# Swapping residues in an antibody against a Caulobacter attachment protein

The target is Attachment protein from unclassified Caulobacter, possibly just one domain of it.

Target sequence: MRQDERTLVVTADGVQARVFEEARRGGHLIEHTDWLEDLHSKSGHDSAVRGTHGRHGESGADKAEAAFLGKLCDRLDALMTAESFDALILIAPPRALGVLREKMAKGLHQRLALDEAHDRVDATAEALTKIIRDLRQAKA

Starting antibody Fv, numbered sequentially along each chain: VH: QVQLQESGPGLVAPSQSLSITCTVSGFSLADTTLNWVRQPPGKGLEWLGMIRIYGRTYYNSALKSRLSISKDNSKSQVFLKMNSLHTDDTARYYCARDPAIVMKYWGQGTTLTVSS VL: DIVLTQSPASLSASVGETVTITCRASGNIKRLVAWYQQKQGKSPQLLVYYASNLNDGVPSRFSGSGSGTQYSLKINSLQPEDFGSYYCQHLTPPQYTFGGGTKLEIK

The predicted pose of the binder on its target:
């Protein structure tokens, strides 16, 4: 079994995301904030758009979220290849996770090792290490 | 805010060695990949190599035997060394920051002339 | 090693025209393609990354496309400031090879 499997670990919601490197299975997570540079631009995180949630019909917040999550999928696909990751773990609230799974290219989806429908964008690398360990045990 | 500045010897004789320094500010070298690129006068861009965040290096295969890239994160410096210089190594040398699998931020470059 | 063949090597066009520059890879580079503009005497500037994403501040008249081994940069409605040199680059490890370049000149 591959102890040296490199995993890209992603936490996201509809407006922000964080990526972490797991260099070997079960190892220490290292956050790479520079890898998501420009995804958090104001065009993708307009706070006025977030404030439209109570309106009827198609909302600007839904469109901004979809645009952000689409850009995130493209970035994840690029990172998986350029940084030679073998597997992807994706942790996001149910709605955002659904959008991400819908927008993923087939090749990226095939490398999705685990997902969890939970908002953990504020979790530390240490906390995520434990969460991933528990997720893997539950699936074993 | 992100700045990269190359510095080097300017003029070097053939068969000698080159050392060029890229000094950076506005970001941490521990968090990004740094690339070296050169451009001979009137010619195109040639990628030389890179150093990743954990120190792993990759080199242009045609030049690999002559190149060495290293860094000092605490000094915010990346170093390019090239041995056995030829007149064909005359070029403008750039360093470039690669925060997301693309060389987005470039220094202004420094010129190396290899001449007797 | 993956070889990039960029074409054409030079191109003459008038302001207001639409031009397309192509980049063909000798193997699948999985959209890890960037495009750069370089004005004479200046450092290269990123236009497009991951085949089709515009860098911040790049005018919308620029667009990138492609997949697999075939990639293109399109410039709609050329402006005087668009003349210069253009390079494609793949970022598929272990090499980050540039194409040979395209010099875009005013007709």
């Amino acid at each position: 079994m591959r102890q040296d499997e490199r995993t890209l670990v992603v936490t996201a919601d509809g407006v922000q995301a964080r990526v972490f490197e797991e260099a070997r299975r079960g190892g220490h997570l290292i956050e790479h904030t520079d890898w998501l540079e420009d995804l958090h631009s104001k065009s993708g995180h307009d706070s006025a758009v977030r404030g439209t949630h109570g309106r009827h019909g198609e909302s600007g917040a839904d469109k901004a979220e979809a645009a952000f999550l689409g850009k995130l999928c493209d970035r994840l696909d690029a990172l998986m290849t350029a940084e030679s990751f073998d597997a992807l773990i994706l942790i996001a609230p149910p709605r955002a996770l659904g959008v991400l799974r819908e927008k993923m290219a087939k090749g990226l989806h095939q490398r999705l090792a685990l997902d969890e429908a939970h908002d953990r964008v504020d979790a530390t690398a240490e906390a995520l290490t434990k969460i991933i360990r528990d997720l893997r045990q539950a699936k074993a | 805010q992100v700045q990269l500045q190359e510095s080097g010897p300017g003029l070097v004789a053939p068969s000698q060695s080159l050392s060029i320094t890229c000094t950076v500010s506005g970001f941490s070298l521990a968090d990004t990949t740094l690339n070296w690129v050169r451009q001979p006068p009137g010619k195109g861009l040639e990628w030389l190599g890179m150093i990743r965040i954990y120190g792993r290096t990759y080199y242009n295969s045609a030049l690999k035997s002559r190149l060495s890239i290293s860094k000092d994160n605490s000094k915010s410096q990346v170093f390019l060394k090239m041995n056995s210089l030829h007149t064909d190594d005359t070029a403008r040398y750039y360093c470039a920051r690669d925060p997301a699998i693309v060389m987005k931020y470039w220094g202004q470059g420094t010129t190396l002339t290899v001449s007797s | 090693d993956i070889v990039l063949t960029q074409s054409p090597a030079s191109l003459s066009a008038s302001v207001g025209e639409t031009v397309t520059i192509t980049c063909r890879a000798s193997g699948n580079i999985k959209r890890l393609v960037a495009w750069y503009q370089q004005k004479q005497g200046k450092s290269p500037q990123l236009l497009v990354y991951y085949a089709s994403n515009l860098n911040d501040g790049v005018p919308s008249r620029f667009s990138g496309s492609g997949s697999g081994t075939q990639y293109s940069l399109k410039i709609n409605s050329l402006q005087p400031e668009d003349f210069g040199s253009y390079y494609c680059q793949h970022l598929t490890p272990p090499q980050y090879t540039f194409g040979g370049g395209t010099k875009l000149e005013i007709k």

None of these antibodies has been made or tested, so every structure and outcome is a computed prediction.

## 1. Light-chain Y50E

I'd call light-chain Y50E a loser for predicted binding. In the starting design, this CDR-L2 tyrosine hydrogen-bonds to the target's D77 and rests against D77 and A78. Glutamate removes the ring and could be repelled by D77, but the mutant cannot be placed reliably enough to tell.

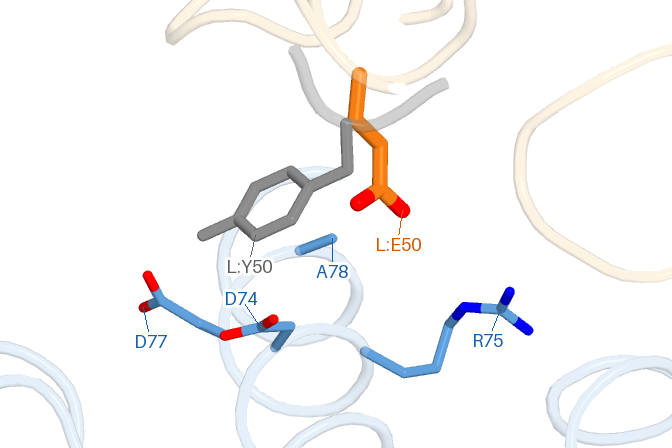
Light-chain Y50E near the target's D74, R75, D77 and A78, with the old side chain gray, the new one orange and target residues blue. Throughout, dashed lines are the polar contacts of just the one model drawn; the text counts only contacts that most of the models share.

## 2. Heavy-chain R97L

Against the starting design, heavy-chain R97L is predicted to bind more weakly. The CDR-H3 arginine forms salt bridges with the target's D34 and E37, which leucine cannot do. That loss is a plausible cause, though the mutant's position on the target is uncertain.

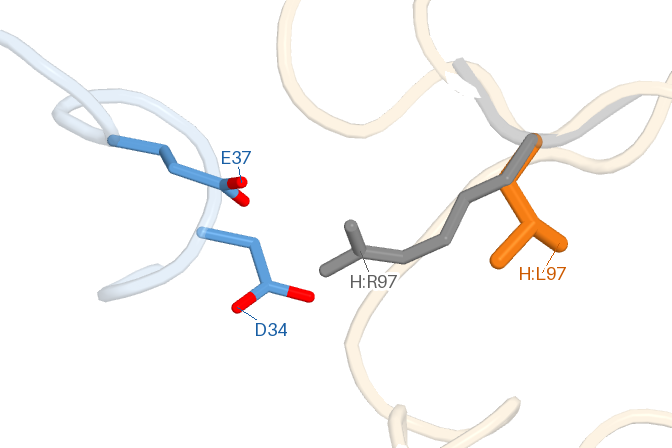
Heavy-chain R97L, laid onto the earlier design's pose, with the target's D34 and E37.

## 3. Heavy-chain I101M

For predicted binding, heavy-chain I101M is highly beneficial, and it becomes the current lead. Both side chains at this CDR-H3 position nestle against the target's helical A78, L79 and A82. Methionine is unbranched and flexible, so it may fit this nonpolar patch better.

Heavy-chain A100 also gains a backbone-to-backbone hydrogen bond with the target's D34, and light-chain D56 no longer crowds the target's like-charged D38. The gain comes despite heavy-chain R97 losing the target's D34 and light-chain P93 losing the target's A82.

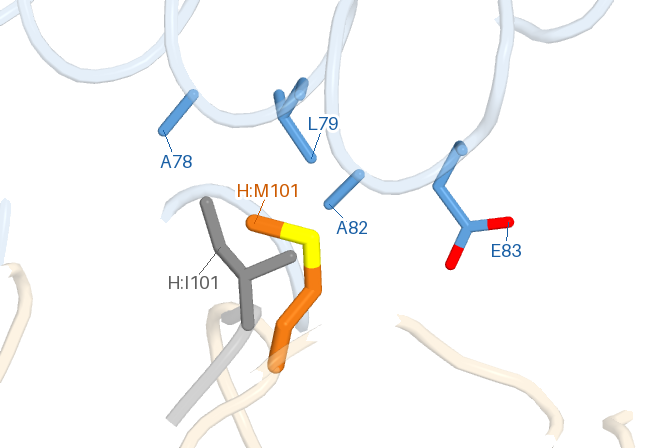
Heavy-chain I101M with the target's A78, L79, A82 and E83.

## 4. Heavy-chain I53N

With heavy-chain I53N, predicted affinity stays about level, and the current lead stands. Both residues at this CDR-H2 position only graze the target's I30, E31 and H32, so the amide has no clear partner. Heavy-chain Y54 picks up contact with the target's H32, to no evident benefit.

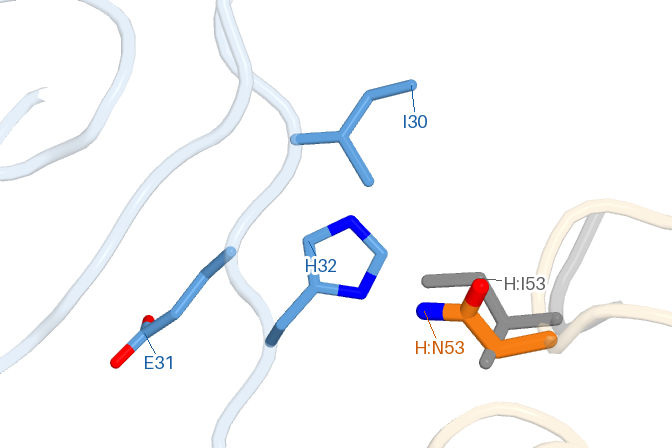
Heavy-chain I53N with the target's I30, E31 and H32.

## 5. Heavy-chain Y54D

Heavy-chain Y54D proves beneficial for modelled binding and joins I101M in the current lead. Aspartate lies against the target's I30, as tyrosine does, so the new contacts are elsewhere. Heavy-chain R56 forms a salt bridge with the target's E21, and the heavy-chain T33 backbone hydrogen-bonds to the target's D34. Aspartate may help position CDR-H2 for these pairings.

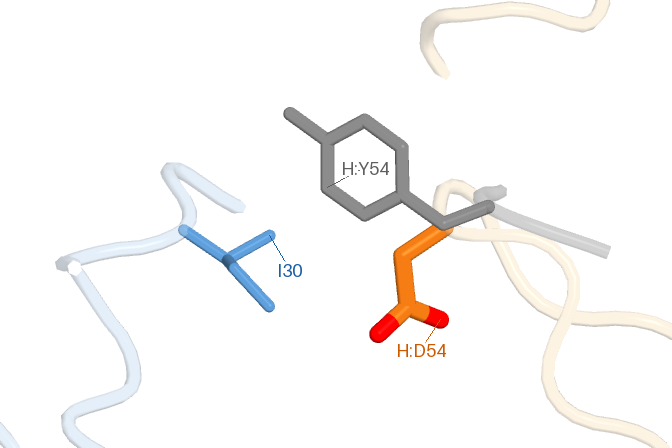
Heavy-chain Y54D with the target's I30.

## 6. Light-chain Y50K

Under light-chain Y50K, the predicted interface becomes much weaker. In the current lead, the tyrosine merely brushes the target's R75 and A78, yet with lysine no dependable pose emerges. Both charges have now lost here, which suggests a preference for the neutral ring that its sparse contacts do not explain.

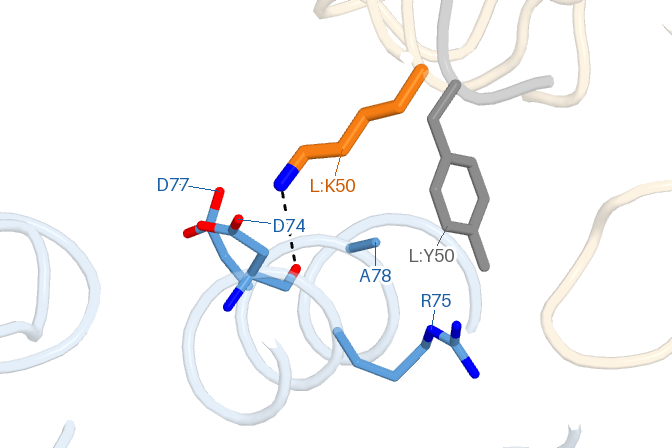
Light-chain Y50K with the target's D74, R75, D77 and A78.

## 7. Heavy-chain I53N

This time I'd call heavy-chain I53N a winner for predicted binding, and the current lead takes it on. Isoleucine here leans on the target's H32, whereas asparagine hydrogen-bonds to the backbone of the target's E31. The same swap was neutral before heavy-chain Y54D, so its value appears to depend on its neighbor.

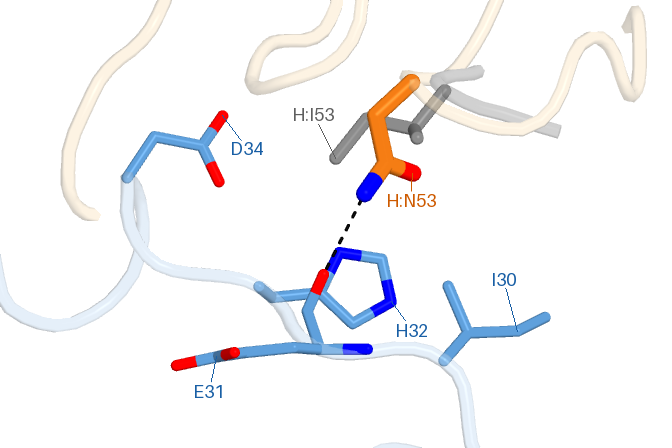
Heavy-chain I53N with the target's I30, E31, H32 and D34.

## 8. Light-chain L32F

Compared with the current lead, light-chain L32F is far weaker in predicted binding. The CDR-L1 leucine sits against the target's A78, T81 and A82. Phenylalanine keeps only A78 and T81, and the antibody shifts, perhaps because the ring is too bulky.

Heavy-chain T32 and T33 lose their hydrogen bonds to the target's D34, and heavy-chain N53 loses its bond to the target's E31. Heavy-chain R97 regains D34, but heavy-chain D31 brings a negative charge close to it.

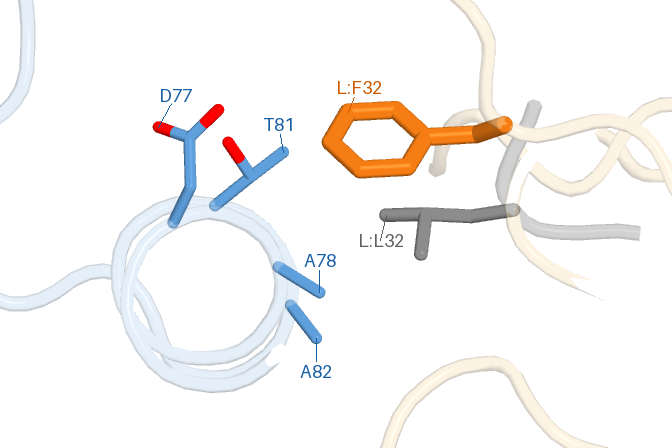
Light-chain L32F with the target's D77, A78, T81 and A82.

## 9. Heavy-chain A100V

For predicted binding, heavy-chain A100V is severely detrimental. Alanine touches the target's R75 while its backbone bonds to that of the target's D34. Valine reaches the target's W35, R75, A78 and L79, but the backbone bond disappears and the antibody moves, breaking the hydrogen bonds of heavy-chain T32, T33 and N53. The extra nonpolar contact apparently cannot pay for the disturbed polar network.

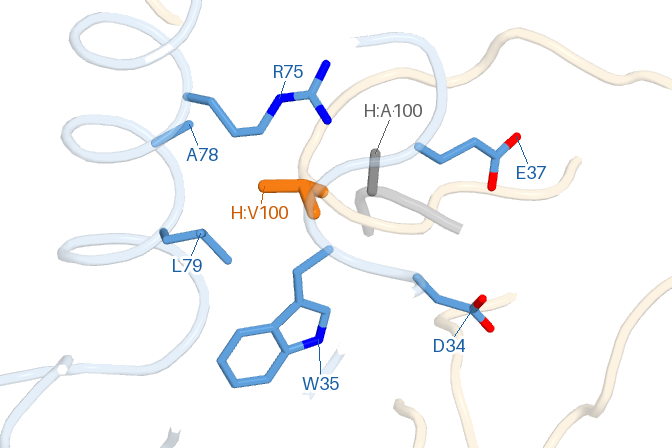
Heavy-chain A100V with the target's D34, W35, E37, R75, A78 and L79.

## 10. Light-chain Y50R

With light-chain Y50R, predicted affinity falls far below the current lead's. Tyrosine only skims the target's R75. Arginine contacts the target's A78 but puts a positive charge beside R75. Repulsion may contribute, but glutamate lost here too, so the broader inference is that this site prefers tyrosine to a charged side chain.

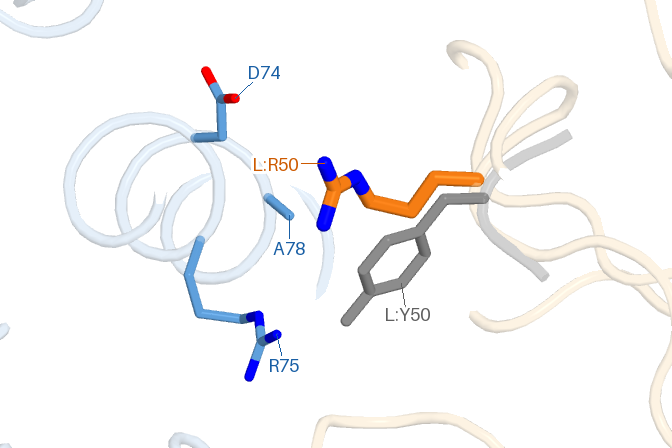
Light-chain Y50R with the target's D74, R75 and A78.

## 11. Heavy-chain N53V

Heavy-chain N53V makes little difference to modelled binding, so asparagine stays. Valine gives up the hydrogen bond to the target's E31 and lightly touches its I30, E31 and H32, while heavy-chain R52 approaches the target's like-charged R6. The bond therefore seems dispensable, and compact size may matter as much.

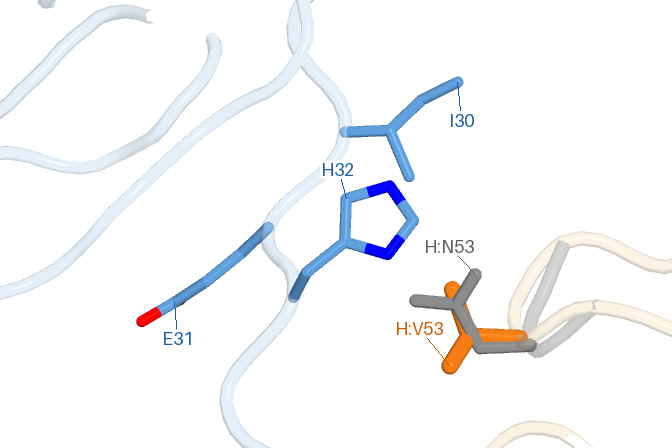
Heavy-chain N53V with the target's I30, E31 and H32.

## 12. Heavy-chain D54T

Under heavy-chain D54T, the interface is expected to become much weaker. Threonine makes no lasting target contact, giving up aspartate's touch on the target's I30, and the salt bridge between heavy-chain R56 and the target's E21 goes too. Of the residues tried at heavy-chain position 54, only aspartate supports that bridge, so smallness alone seems insufficient.

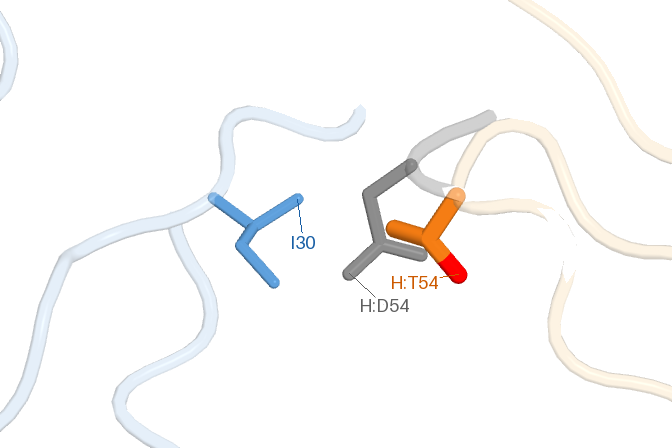
Heavy-chain D54T with the target's I30.

## 13. Heavy-chain R97T

I'd call heavy-chain R97T a big loser for predicted binding. Arginine pairs with the target's E37, whereas threonine finds no stable partner. The antibody shifts, and heavy-chain T32 loses its hydrogen bond to the target's D34. Together with the leucine mutant, this suggests that a long, positive side chain anchors CDR-H3 to this acidic stretch.

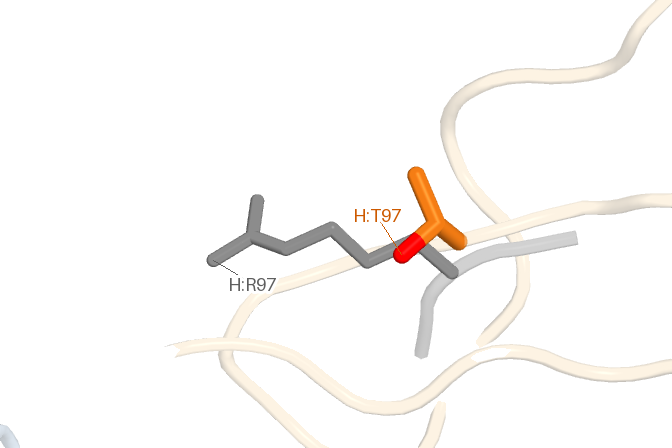
Heavy-chain R97T, with the old binder laid onto the new pose and no target residue near enough to draw.

## 14. Heavy-chain T32Y

Next to the current lead, heavy-chain T32Y is predicted to be weaker. The CDR-H1 threonine both touches and hydrogen-bonds to the target's D34, while tyrosine keeps only the touch. Its hydroxyl probably sits too far out to serve the same partner.

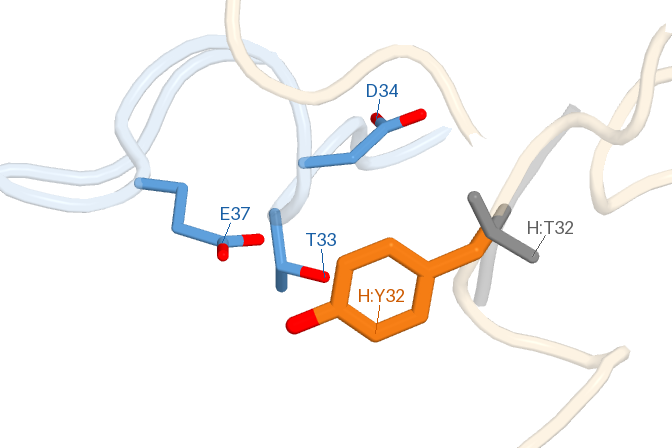
Heavy-chain T32Y with the target's T33, D34 and E37.

## 15. Heavy-chain N53Y

For modelled binding, heavy-chain N53Y is very detrimental. Tyrosine trades the bond to the target's E31 for one to its E21, and lies against its H32 and W35. Meanwhile heavy-chain T33, D54 and R56 lose their contacts with the target's D34, I30 and E21, respectively. Since valine is tolerated, the ring's disruption of its neighbors is a likelier cause than the missing E31 bond.

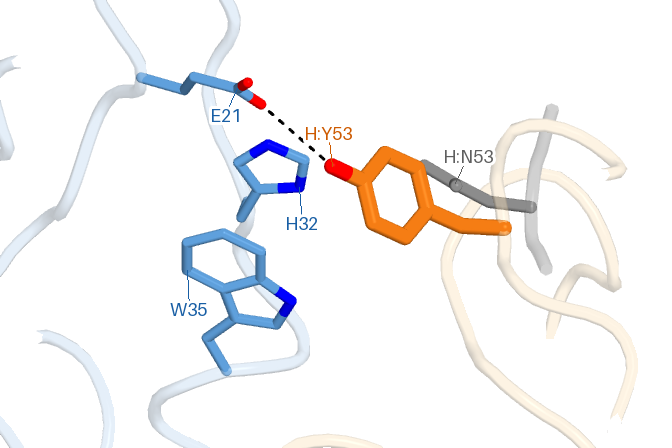
Heavy-chain N53Y, with the old binder laid onto the new pose, beside the target's E21, H32 and W35.

## 16. Light-chain K30D

With light-chain K30D, predicted affinity holds roughly steady, and the swap is not kept. The CDR-L1 lysine grazes the target's T81, and aspartate settles against it. Neither has a charged partner, which may be why reversing the charge matters so little.

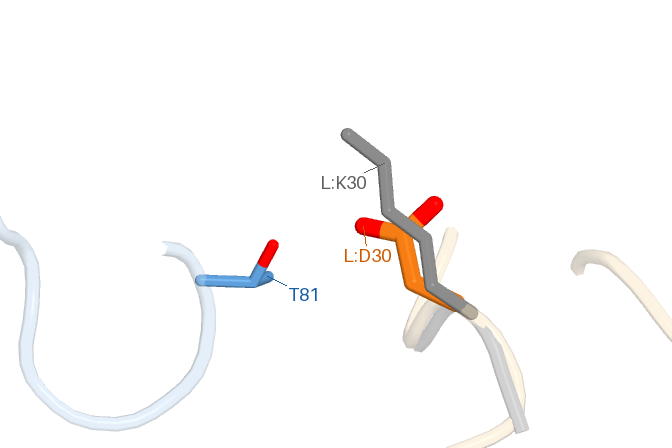
Light-chain K30D with the target's T81.

## 17. Light-chain L54M

Light-chain L54M proves inconsequential for predicted binding, leaving the current lead unchanged. Neither leucine nor methionine at this CDR-L2 position stays in contact with the target, so the swap has little to act on.

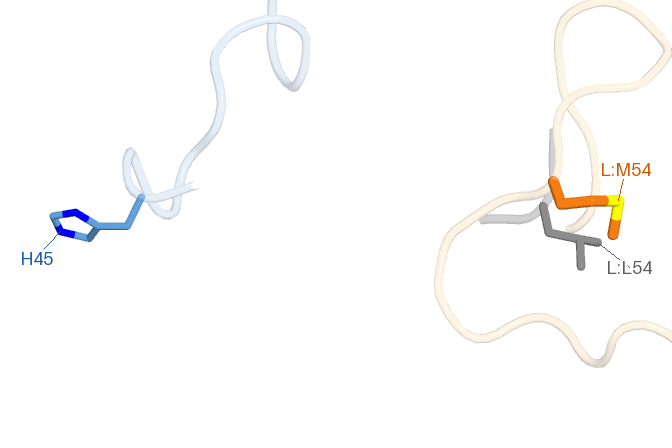
Light-chain L54M with the target's H45.

## What this target wants

The best design carries heavy-chain I53N, Y54D and I101M. It is predicted to bind far better than the start, with a confidently modelled interface.

Final sequence: VH: QVQLQESGPGLVAPSQSLSITCTVSGFSLADTTLNWVRQPPGKGLEWLGMIRNDGRTYYNSALKSRLSISKDNSKSQVFLKMNSLHTDDTARYYCARDPAMVMKYWGQGTTLTVSS VL: DIVLTQSPASLSASVGETVTITCRASGNIKRLVAWYQQKQGKSPQLLVYYASNLNDGVPSRFSGSGSGTQYSLKINSLQPEDFGSYYCQHLTPPQYTFGGGTKLEIK

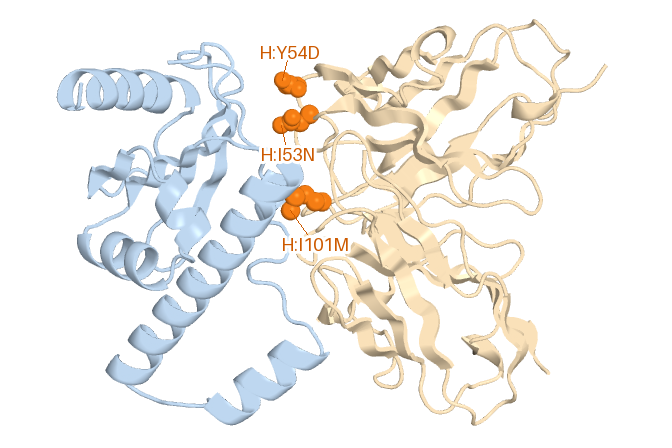
The final complex, with the target pale blue, the binder pale orange and side chains that differ from the start as orange spheres.

On the target's helical A78–A82 patch, the predictions favor well-fitted nonpolar side chains: methionine at heavy-chain 101 and leucine at light-chain 32. Around the target's D34 and E37, they favor heavy-chain R97 for its charge, T32 for its short hydroxyl-bearing side chain and A100 for its small size. Along the target's I30–H32 loop, they favor a compact asparagine or valine at heavy-chain 53, beside D54, which appears to support the bridge from heavy-chain R56 to the target's E21. Heavy-chain R52 and K104 also pair with the target's E83 and D38, though neither was varied.

The predictions argue against extra bulk at heavy-chain 32, 53 and 100 or light-chain 32, against removing heavy-chain R97 or D54, and against putting a charge in place of light-chain Y50. Added contact tends to disappoint when it displaces the existing hydrogen bonds and salt bridges.